Scientist: What is the target, and where does the binder sit?

Colleague: It is an IS3/IS911 family transposase protein. An 84-residue minibinder lays two helices along a helical stretch of it and an adjoining loop. All structures and binding effects here are computed, not measured.

Scientist: The target sequence is: MIGALSRMTDRKKYTKQFKDEAVELVISSGRPISQVCLDIGVLEGTLGNWVRKYREDHPERFTAGEEKAPVSWEEHQKALAEIAKLKQDVDFLGKVSAFFAAKQR

The starting binder, our initial parent sequence, is: SNWSPAQREEDARQTLELGMMLLYLLALFQGALQEAEDVTAAFEAGEISDGAYNRKLRRVLRKTNPADRKKARFVKAFKAALAQ

Does L to D at position 33 give this binder better affinity than the parent sequence has?

Colleague: No, poorer affinity is predicted. On the binder's first helix, L33 rests against target L86, K87 and V90. With aspartate, no reliable binding arrangement emerges, probably because burying a charge in this greasy patch is costly.

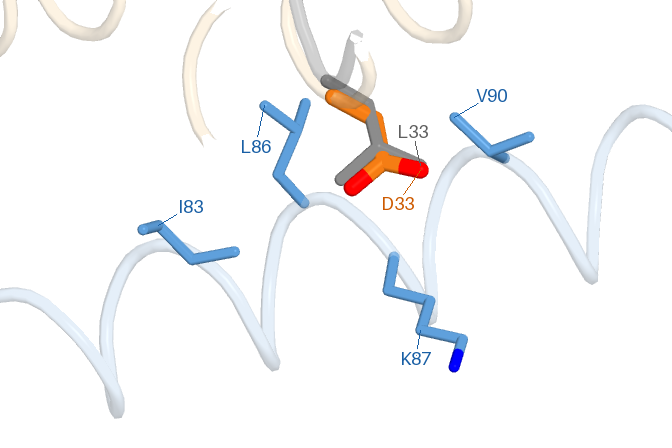
L to D at position 33, overlaid on the parent pose, with the old side chain gray, the new orange, and target I83, L86, K87 and V90 blue. The close-ups each come from a single predicted structure, whose polar contacts are dashed; the text counts only contacts that most of the models share.

Scientist: Is D to H at position 50 beneficial, detrimental or neutral?

Colleague: Neutral, as modelled. On the second helix, D50 touches target P70 and V71 and hydrogen-bonds to the V71 backbone. Histidine meets target S28 in a shifted pose, where binder N54 replaces F43 and Y53 against V71. Ties, like losses, leave the parent sequence unchanged.

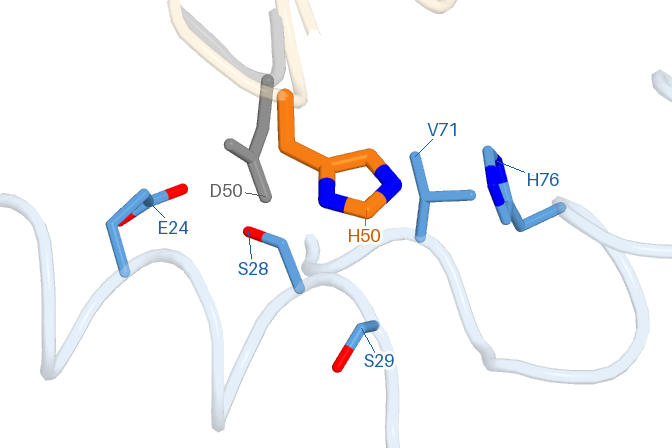
D to H at position 50, overlaid on the new pose, with target S28, V71 and H76.

Scientist: How should W to M at position 3 rank against the parent sequence?

Colleague: Level with it in predicted binding. Neither side chain at this loop position keeps contact with the target.

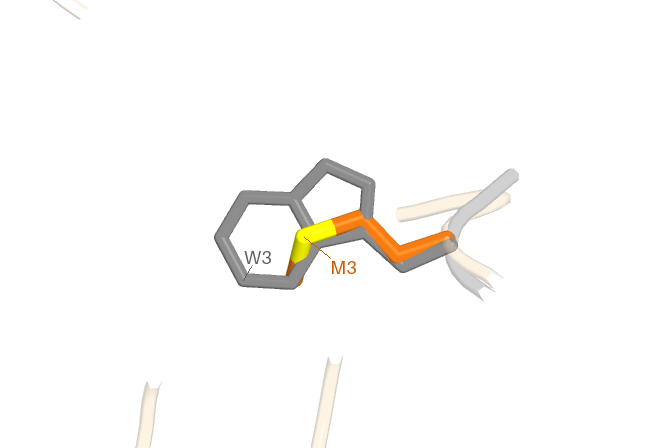
W to M at position 3, with no target residue close enough to draw.

Scientist: How do L to T at position 22 and E to T at position 44 stack up together?

Colleague: Roughly level, by prediction. Both are on the first helix. T22 keeps target V96 and S97 but loses L93 and F100, while T44 gives up a hydrogen bond to target H76. New contacts elsewhere, with target F100, E66 and E67, may compensate.

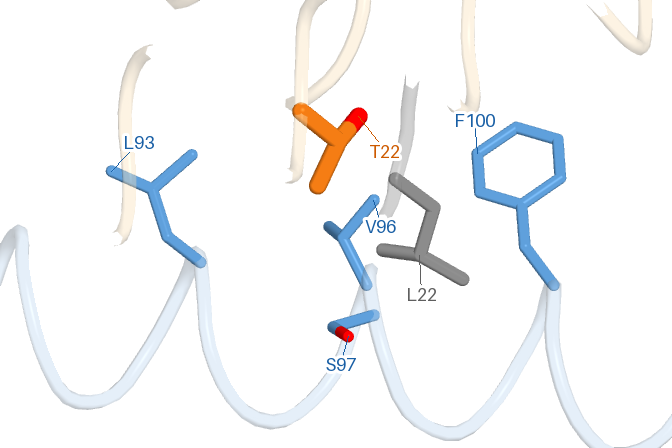
L to T at position 22, with target L93, V96, S97 and F100.

Scientist: What happens to binding with N to R at position 54?

Colleague: Predicted binding increases greatly, and this becomes the parent sequence. On the second helix, N54 only grazes target V71. Arginine lies against target V71 and E75, forms a salt bridge with E75, and hydrogen-bonds to the backbone of E66, A69 and P70. Its reach and positive, hydrogen-donating tip appear well suited to this loop and its acidic flanks.

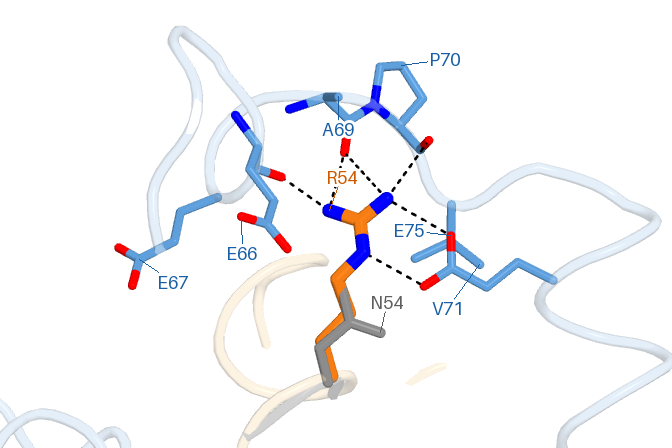
N to R at position 54, overlaid on the new pose, with target E66, A69, P70, V71 and E75.

Scientist: Do L to Y at position 18 and L to P at position 61 give better affinity?

Colleague: No, about equal affinity is expected. On the first helix, tyrosine keeps leucine's contact with target F100. On the second, proline loses target E82. Proline often strains helices, but other contacts come and go, and neither mutation is isolated.

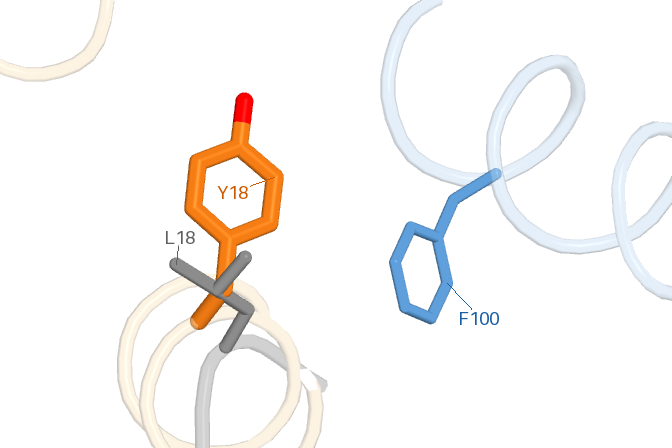
L to Y at position 18, with target F100.

Scientist: Which label fits L to M at position 82: beneficial, detrimental or neutral?

Colleague: Neutral, by prediction. Near the second helix's end, either hydrophobic side chain covers target F99.

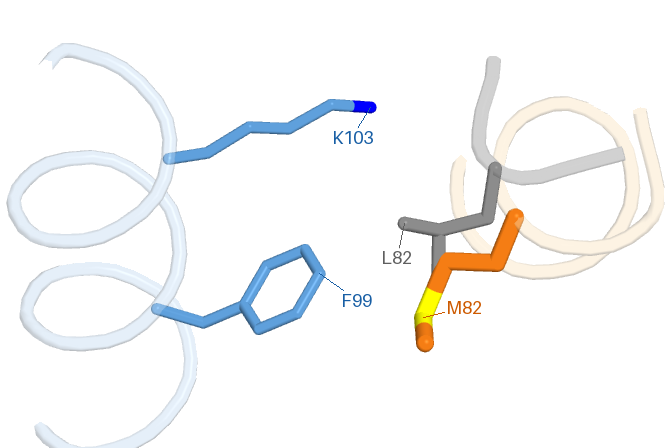
L to M at position 82, with target F99 and K103.

Scientist: Where does F to W at position 78 rank?

Colleague: Level with the parent sequence in computed binding. On the second helix, F78 touches target V96, F99 and F100, whereas the bulkier tryptophan keeps only F99. The contacts don't explain the tie.

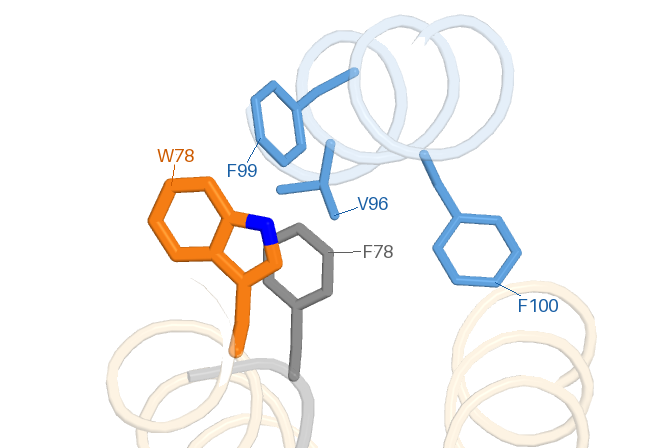
F to W at position 78, with target V96, F99 and F100.

Scientist: How does G to D at position 51 compare?

Colleague: Roughly level, as modelled. On the second helix, G51 makes a backbone-to-backbone hydrogen bond with target E67. Aspartate merely brushes E67, suggesting that bond is dispensable.

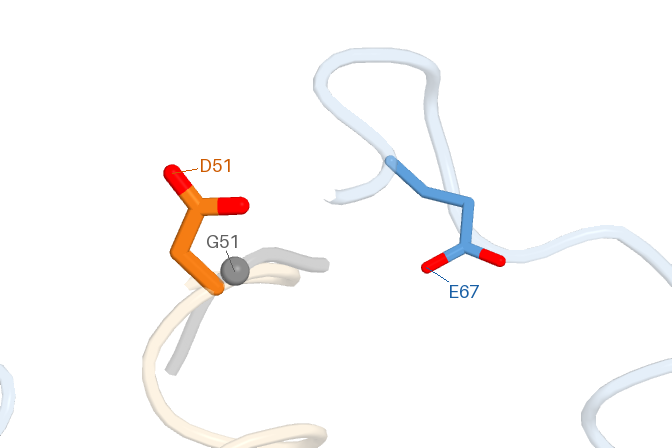
G to D at position 51, with target E67.

Scientist: Suppose this round introduces A to Y at position 81. What happens?

Colleague: Predicted binding increases, and Y81 joins the parent sequence. Alanine, late in the second helix, has no lasting target contact. Tyrosine leans on target K103 and hydrogen-bonds to it, while binder D11 gains a salt bridge to the same lysine. The longer side chain plausibly extends the interface.

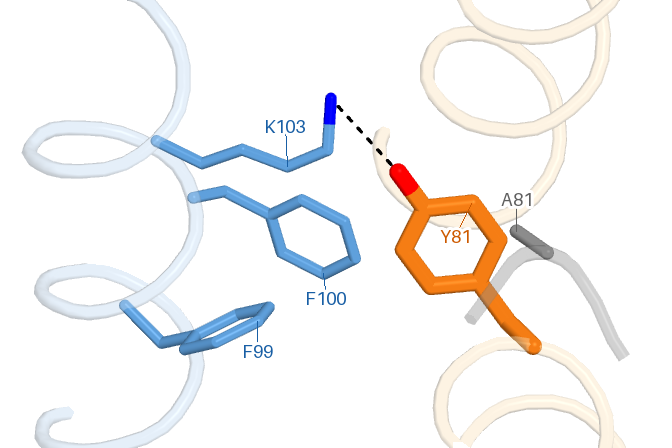
A to Y at position 81, with target F99, F100 and K103.

Scientist: Do D to E at position 11 and K to M at position 71 improve affinity?

Colleague: No, predicted affinity is about equal. On the first helix, E11 loses the salt bridge to target K103, and binder Y81 loses its hydrogen bond. On the second, M71 still touches target D89 but trades a salt bridge there for contact with F92 and L93. Hydrophobic gains may offset polar losses.

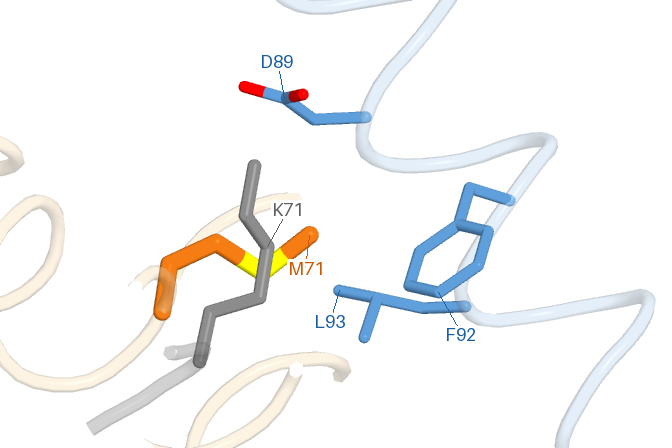
K to M at position 71, with target D89, F92 and L93.

Scientist: Would you call L to I at position 26 beneficial, detrimental or neutral?

Colleague: Neutral, as computed. Both isomers reach target L93 from the first helix, though binder F74 slips off that leucine.

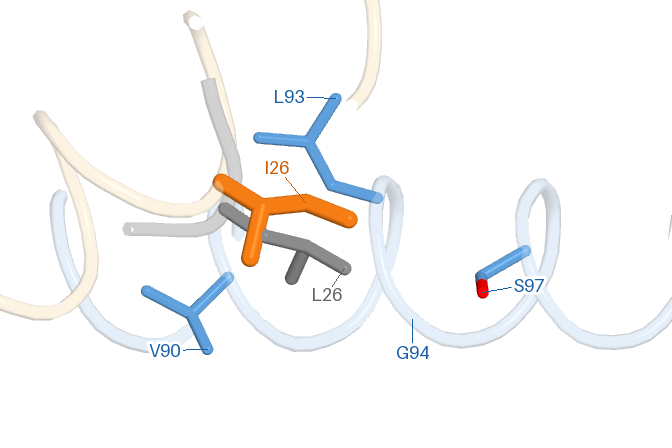
L to I at position 26, with target V90, L93, G94 and S97.

Scientist: How should F to L at position 78 be ranked?

Colleague: Level with the parent sequence, by prediction. Leucine keeps target V96 and F100 but loses F99. Given the tryptophan result too, this position seems to accept various large hydrophobic side chains.

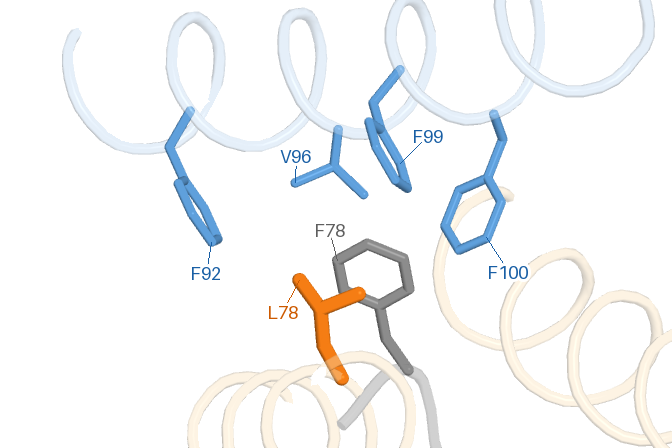
F to L at position 78, with target F92, V96, F99 and F100.

Scientist: How do D to H at position 11 and L to S at position 22 stack up against the parent sequence?

Colleague: Ahead of it in predicted binding, so both carry forward. Target K103 loses its salt bridge to binder position 11 and its hydrogen bond to Y81, but gains contact with binder T15. S22 exchanges leucine's broad packing for a hydrogen bond to target S97, and binder L26 now reaches target V90 and G94. A small polar residue may let the helix settle closer, but threonine tied in another pairing, and neither mutation can take sole credit.

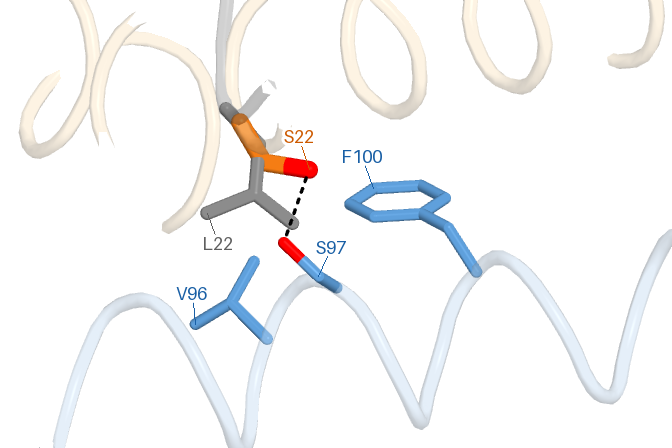
L to S at position 22, overlaid on the new pose, with target V96, S97 and F100.

Scientist: What does M to E at position 20 do to binding?

Colleague: Predicted binding stays put. Neither residue at this first-helix position steadily engages the target.

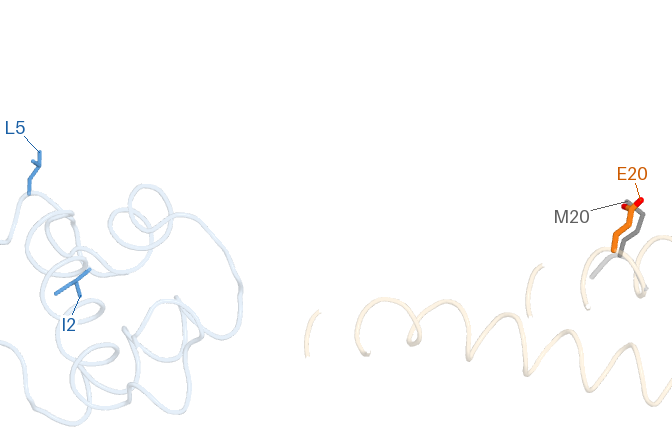
M to E at position 20, with target I2 and L5.

Scientist: Does L to W at position 28 give better affinity?

Colleague: No, modelled affinity is about equal. Despite its bulk, tryptophan, like leucine, finds no lasting target partner from this spot on the first helix.

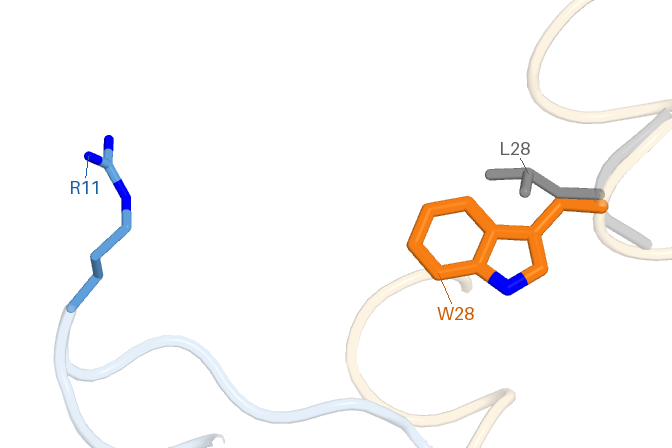
L to W at position 28, with target R11.

Scientist: Choose a label for A to I at position 32: beneficial, detrimental or neutral.

Colleague: Beneficial, by prediction, and it is kept. Both residues touch target L86 from the first helix, but isoleucine probably covers it more fully. Elsewhere, binder T40 and Y53 gain packing against target H76, binder S22 adds a backbone hydrogen bond to target S97, and binder F74 loses target L93.

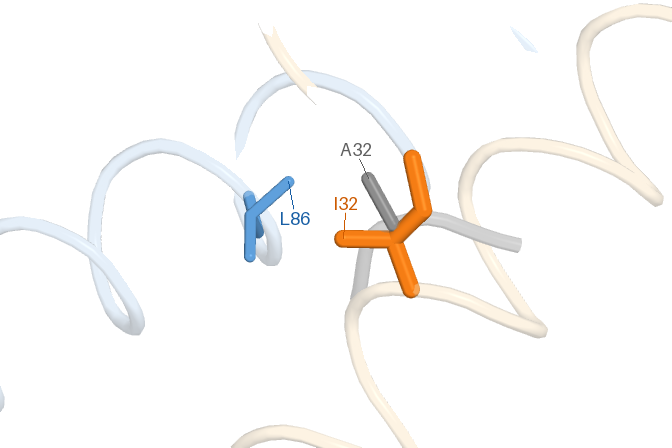
A to I at position 32, with target L86.

Scientist: Which design ranks best overall?

Colleague: The one carrying H11, S22, I32, R54 and Y81, predicted to bind far better than the start: SNWSPAQREEHARQTLELGMMSLYLLALFQGILQEAEDVTAAFEAGEISDGAYRRKLRRVLRKTNPADRKKARFVKAFKAYLAQ

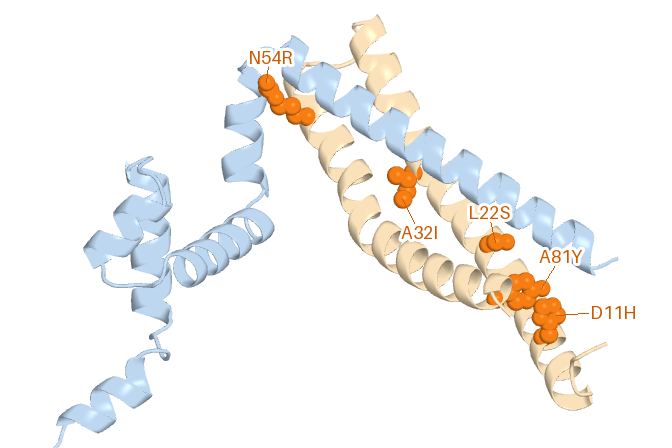
The final complex, with the target pale blue, the binder pale orange, and side chains that differ from the start as orange spheres.

Scientist: So what does this target want from a binder?

Colleague: The predictions favor a hydrophobic face, including binder L26, F29, I32, L33 and F78, along the target's stripe of L86, V90, L93, V96, F99 and F100. At one end, they strongly favor arginine at binder position 54, to grip the target's loop backbone and E75. At the other, they favor tyrosine at position 81, against target F99, F100 and K103. Serine at position 22, facing target S97, is supported only together with histidine at position 11.

Similar hydrophobic residues appear interchangeable at binder positions 26, 78 and 82, and mutations at the noncontacting positions 3, 20 and 28 bring no predicted gain. The thing to avoid is aspartate at position 33, and by inference other buried charges in that hydrophobic patch.